The binder covered a largely hydrophobic helical face of its target, a bacterial transcriptional regulator, along with neighbouring loops and the N-terminus.

Target sequence: MISQTTEYALRAVVYLAQHSADSWTTQQIADATHVPAGYLSKVLQGLSRFGIVSSQRGRHGGFQLAKPPSEFSVLEIVNAVEPIRRITKCPMDIPSHAGTLCSLHETLDEAISMIEERFAATTLEDMTHRKDVASGECVFPLIDVSIMKKTKVKKGPKRRGRRKKSEL

Starting design, a 78-residue minibinder: GPPSRDELAFMVAAAFYPLEDFDRFFRENPDLADRAEDGLLAKLFRILANDPDALAYMRRELPAMARVFDRWLARRRQ

Modelled complex:
Amino acid sequence: MISQTTEYALRAVVYLAQHSADSWTTQQIADATHVPAGYLSKVLQGLSRFGIVSSQRGRHGGFQLAKPPSEFSVLEIVNAVEPIRRITKCPMDIPSHAGTLCSLHETLDEAISMIEERFAATTLEDMTHRKDVASGECVFPLIDVSIMKKTKVKKGPKRRGRRKKSEL
Amino acid sequence: GPPSRDELAFMVAAAFYPLEDFDRFFRENPDLADRAEDGLLAKLFRILANDPDALAYMRRELPAMARVFDRWLARRRQ
């Protein structure tokens, strides 16, 4: 399961990508995404600090993507919010593994690396064509909820990097 | 070729899940034992089969993962 903050950030930026011609208030985004407004406010402020969204002040102000959806990778969004952490030492606290990266954790880190590559290759534009992302019905489009056997609606509160190089 | 859905789900769980949610992944997917033939999960289980200390840790901390592993292992030995 993705962190709640990452999930909410992705909902928000996908909504903005789907509606990129306009600016949207926190409350408008919140309503569309089913994200608590107070939580969303903090997420949007963080995304703004990383140049992912821009805000305008005043009566008709609001948030919009800082660049076209095609120019943002999913990886950039995720890293802005809660950076993917690579495994550099055994996290299981096993005495025989202490202070080293064993083959077990190299295998886990390989998994993480492959996810980074997928997210780097996926743009926000790619996600605009995916059903139910903004609304929260698909928590994360690269996670197939059918693999989990029982799809659950969350309660309570609720892409090529090598590309070069290119900044957002 | 591309990772299977099971592989993708495992990779996402590895990348994002806190420990407690990681075990829950296994709890909700017990049939991974039947389907883990190739890829990273199968590789992981082969490593665990040969590392008693890691296995002991898993049995203590990750009981659902342990149960999936045990079923996977039993199928391989038959």

All structures and binding outcomes here came from computed models of the complex, and none was measured. Each mutant was made from the best design so far, called the template, and mutated positions always refer to the binder.

## Mutant 1

The first mutant combined M to L at position 11, Y to W at 17 and K to L at 43. M11 had packed against target A111, M114 and I115, Y17 against target M1, and K43 against target T107 while salt-bridging E110. It ranked far worse than the template. No reliable pose emerged, though losing the salt bridge plausibly contributed.

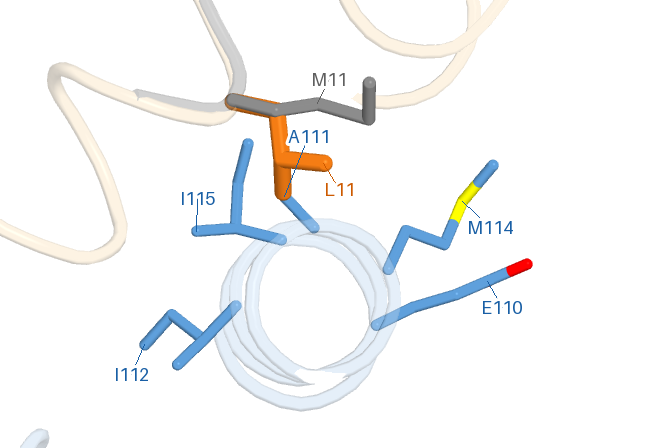
M to L at position 11, overlaid on the template pose near target A111, M114 and I115, with the old side chain gray, the new orange and target residues blue. Here and below, any dashes link polar atoms that lie close in one sampled model; only those that persist from model to model count as bonds in the text.

## Mutant 2

Next came R to I at position 5 and Y to F at 57. R5 had paired with target D144 and touched I147; Y57 had contacted target M92 and I94, hydrogen-bonding to the M92 backbone. The pair scored below the template. Its placement was uncertain, but neither replacement could make the original polar interaction.

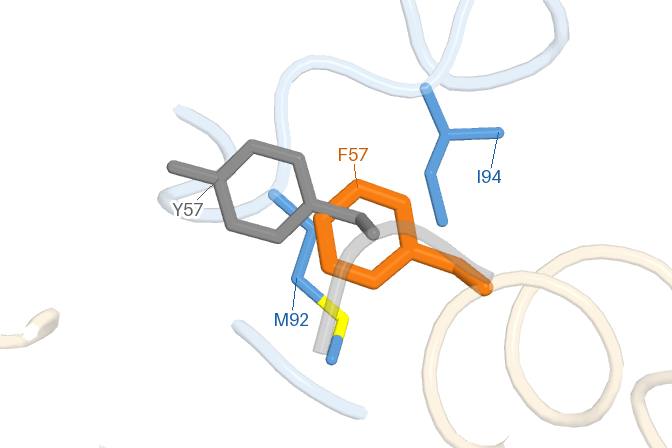
Y to F at position 57, beside target M92 and I94.

## Mutant 3

D to G at position 6 and N to T at 29 changed residues without steady target contacts. The result was a poorer predicted binder, lacking a dependable pose. Contacts did not explain this, although glycine may have loosened helix 1.

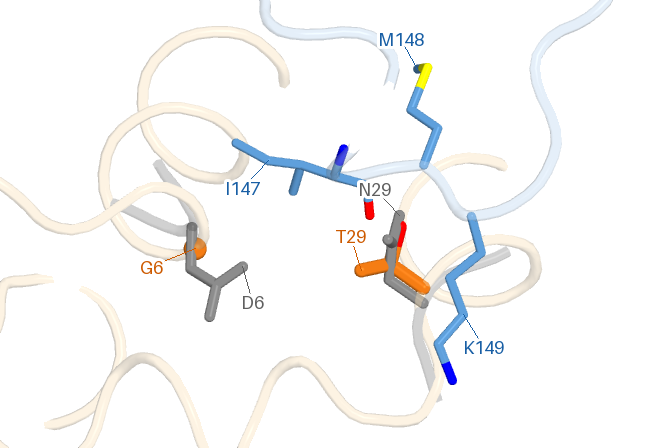
D to G at position 6 and N to T at 29, overlaid on the template pose with target I147, M148 and K149.

## Mutant 4

This mutant carried F to W at position 16, D to N at 51 and A to I at 54. F16 had nestled among target I2, V78, I84, I115 and F119, D51 had hydrogen-bonded to target H97, and A54 had grazed target I94, H97 and L104. It scored far below the template. The model was unreliable, so crowding by the larger side chains remained a guess.

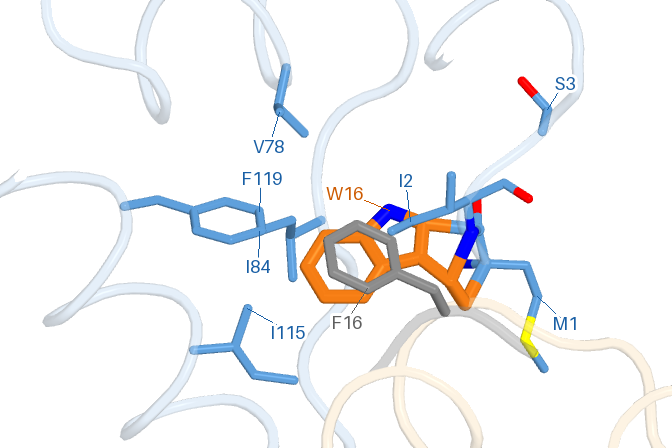
F to W at position 16, among target I2, V78, I84, I115 and F119.

## Mutant 5

M to L at position 11 returned, now with F to L at 16. Both original residues had contacted target I115 and its hydrophobic neighbours. Together the mutations were predicted to impair binding. No clear pose resulted; perhaps leucine lacked methionine's reach or phenylalanine's breadth.

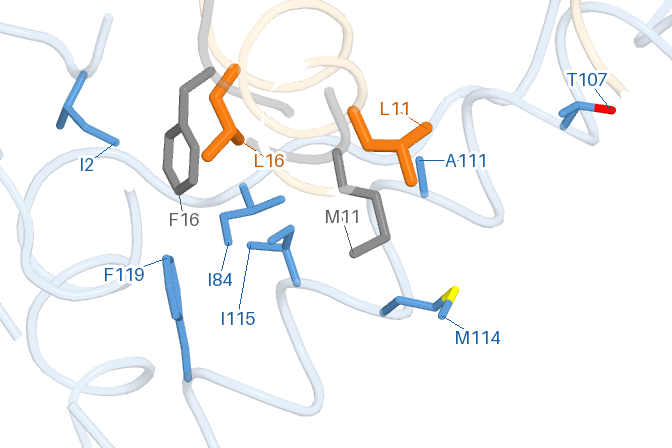
M to L at position 11 and F to L at 16, overlaid on the template pose near target I2, M114 and I115.

## Mutant 6

A to F at position 15, Y to F at 17 and L to W at 44 came together. A15 had touched target I112, Y17 target M1, and L44 target L104 and L108. The mutant ranked worse and could not be placed confidently. Added bulk at 15 or 44 may have obstructed close packing.

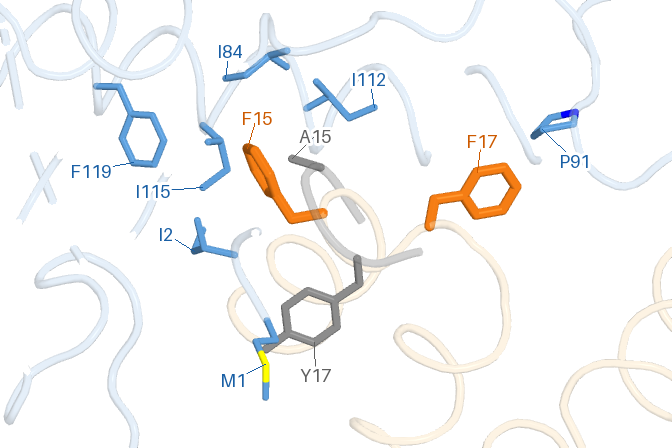
A to F at position 15 and Y to F at 17, overlaid on the template pose near target M1, I84 and I112.

## Mutant 7

Here the mutations were P to D at position 2, F to M at 10 and D to L at 53. P2 had brushed target R118, F10 had rested on target L108, and D53 had hydrogen-bonded to target S96. This was a far poorer predicted binder. Without a trustworthy pose, the lost ring and hydrogen bond were only suspects.

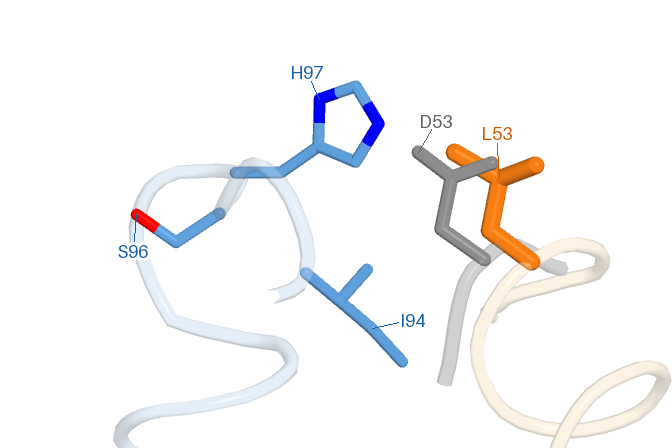
D to L at position 53, near target I94, S96 and H97.

## Mutant 8

A to G at position 14 accompanied E to Y at 28. A14 had lightly touched target L108, A111 and I112, while E28 had no consistent target partner. The mutant scored below the template, with its docking unresolved. Glycine's flexibility may have destabilized helix 1.

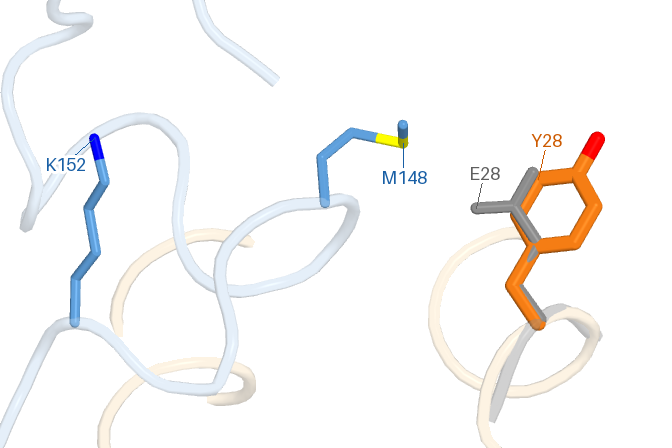
E to Y at position 28, with target M148 and K152.

## Mutant 9

Helix 4 received L to V at position 40 and K to F at 43. L40 had lain against target T107, E110 and A111, and K43 had touched T107 and salt-bridged E110. The mutations were predicted to impair binding severely. No convincing pose formed. As in mutant 1, position 43 lost its charge, a possible cause that neither mutant isolated.

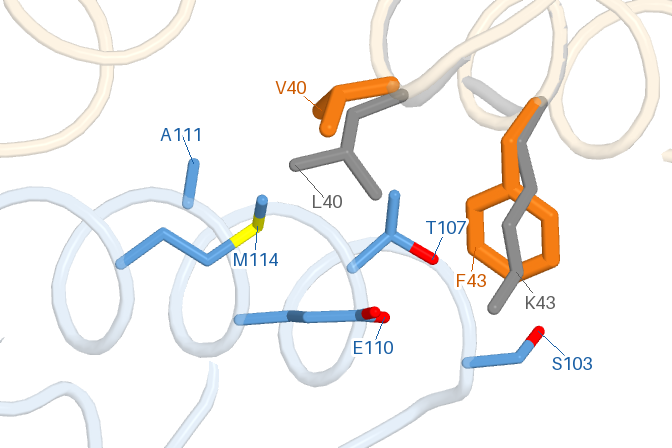
L to V at position 40 and K to F at 43, overlaid on the template pose near target T107, E110 and A111.

## Mutant 10

A to L at position 14 was paired with L to F at 44. A14 had skimmed target L108, A111 and I112, and L44 had covered target L104 and L108. This combination ranked worse. Its geometry was uncertain, but there may have been too little room for larger side chains against the target helix.

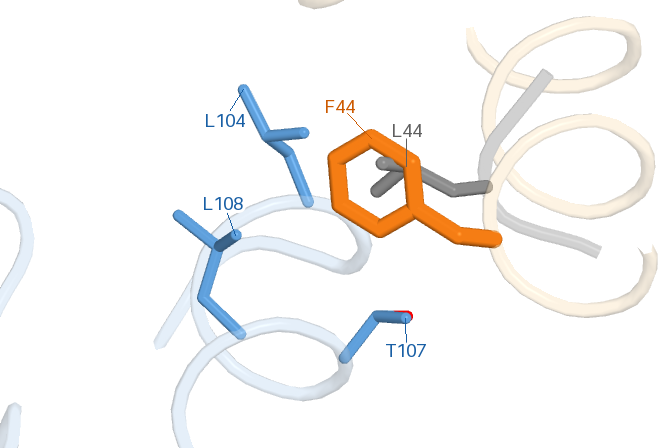
L to F at position 44, facing target L104, T107 and L108.

## Mutant 11

L to R at position 44 and I to K at 47 replaced residues that had shared target L104, with L44 also reaching target L108 and I47 target S103. The mutant scored far below the template and gave no credible pose. Burying charges against those leucines was probably costly.

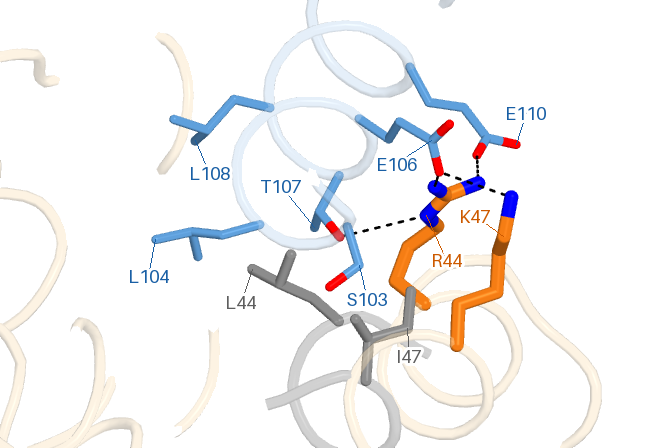
L to R at position 44 and I to K at 47, by target S103, L104 and L108.

## Mutant 12

F to H at position 16 came with E to S at 28 and L to Q at 48. F16 had occupied the target's hydrophobic cluster around I2 and F119, L48 had touched target L104, and E28 had made no lasting contact. A much poorer predicted binder resulted. The pose was indeterminate, but polar replacements likely suited these greasy patches badly.

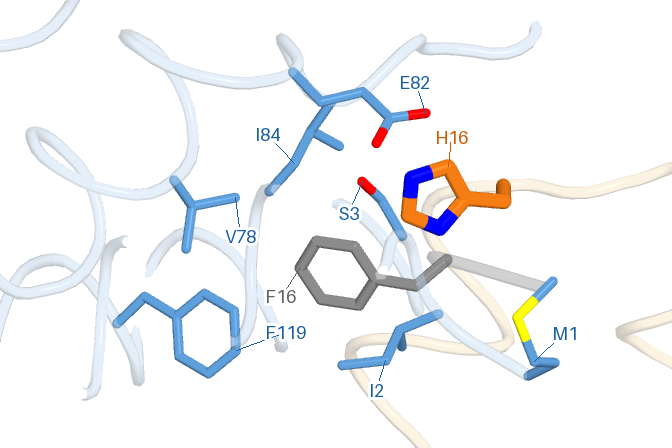
F to H at position 16, among target I2, V78, I84 and F119.

## Mutant 13

This mutant joined L to R at position 8, A to I at 14 and L to S at 40. L8 had leaned on target R118, A14 had grazed target L108, A111 and I112, and L40 had met target T107, E110 and A111. It ranked worse, without a reliable pose. Repulsion from target R118, crowding and lost packing were all possible causes.

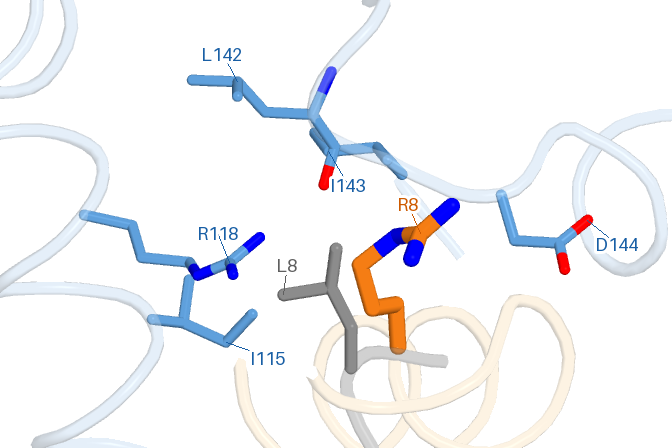
L to R at position 8, near target I115, R118 and D144.

## Mutant 14

The mutations were A to Q at position 9, D to P at 21 and I to V at 47. Only I47 had held steady contacts, with target S103 and L104. The mutant scored far above the template and replaced it, carrying all three mutations forward.

The pose shifted. P21 packed against target S3, Q9 brushed target M1 and P141, and V47 kept both partners. Binder F10 gained target A111, A15 gained target I84, and F16 traded I84 for target S3, while R5 and V12 lost target I147 and I143, respectively. Proline may have offered a rigid, uncharged surface to the target's N-terminus, but no single mutation could be credited.

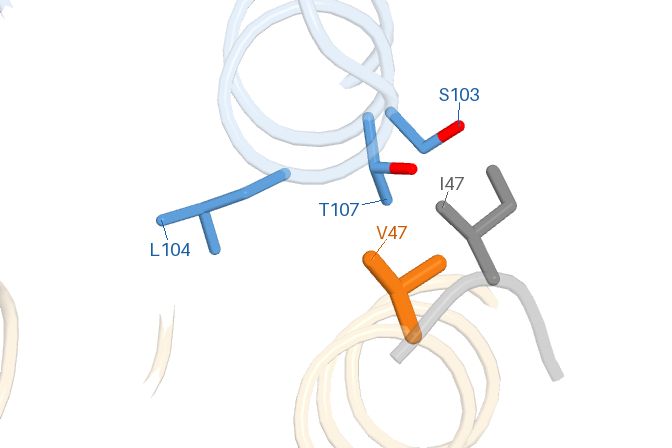
I to V at position 47, beside target S103, L104 and T107.

## Mutant 15

L to M at position 48 was combined with M to F at 65. L48 had contacted target L104, whereas M65 had no regular target contact. This was a better predicted binder and became the template. M48 still touched target L104, F65 stayed off the interface, and binder V12 gained target F119. The contacts explained little; flexible methionine or altered packing within the binder might have refined the fit.

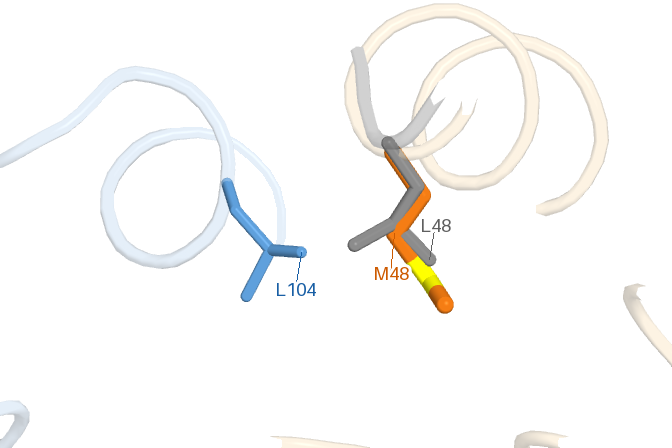
L to M at position 48, beside target L104.

## Mutant 16

L to I at position 8 came with K to R at 43. L8 had packed against target R118, and K43 had touched target T107 and paired with E110. The mutant ranked worse, so the template stayed. I8 contacted target I147 instead of R118, while R43 kept the salt bridge but lost target T107. Either packing loss could have mattered, suggesting that shape counted even when charge and hydrophobicity were conserved.

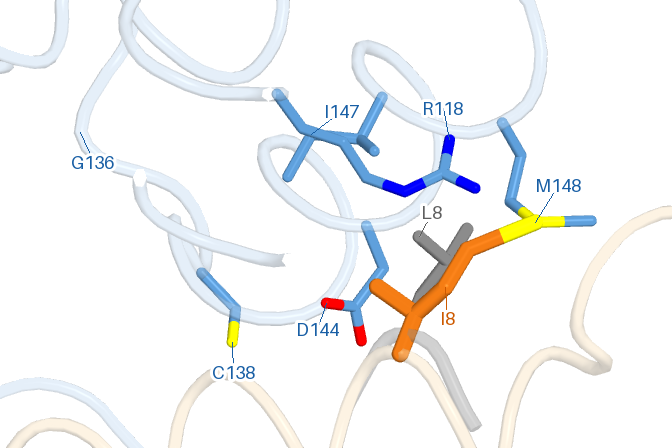
L to I at position 8, near target R118, D144 and I147.

## The final design and what the predictions favored

Mutant 15 was the best overall, ranking far better than the start, with a confidently predicted interface. It carried the new residues Q9, P21, V47, M48 and F65.

Final sequence: GPPSRDELQFMVAAAFYPLEPFDRFFRENPDLADRAEDGLLAKLFRVMANDPDALAYMRRELPAFARVFDRWLARRRQ

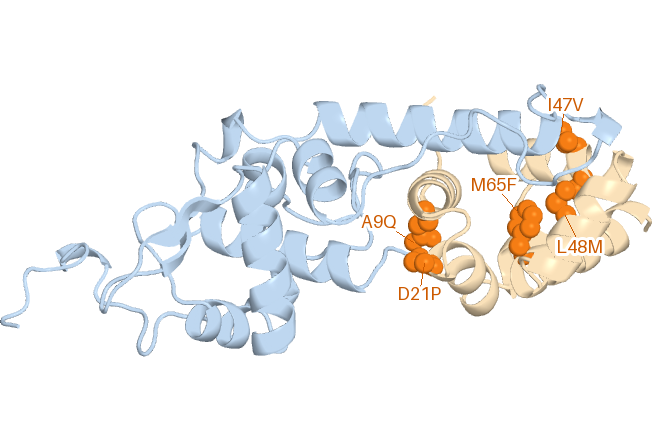
The whole final complex, with the target pale blue, the binder pale orange and side chains that differ from the start as orange spheres.

The predictions favored hydrophobic coverage of the target helix from L104 to F119. Binder F10, M11 and V12 supplied one part, and the aliphatic L40, L44, V47 and M48 another, helped by F22 and M58. Binder Q9, F16, P21 and F25 gathered around the target's N-terminus, where binder R24 hydrogen-bonded to the backbone of target I2. Around the edges, the preferred design had leucine at 8 against target R118, lysine at 43 pairing with target E110, tyrosine at 17 hydrogen-bonding to target H105, and tyrosine at 57 against target M92.

Since mutations always came in groups, the cautions were tentative. The predictions favored keeping alanine at 14 and 15 and phenylalanine at 16, and avoiding glycine in helix 1, aromatic bulk at 44, an uncharged residue at 43, and polar or charged side chains facing target L104 and L108.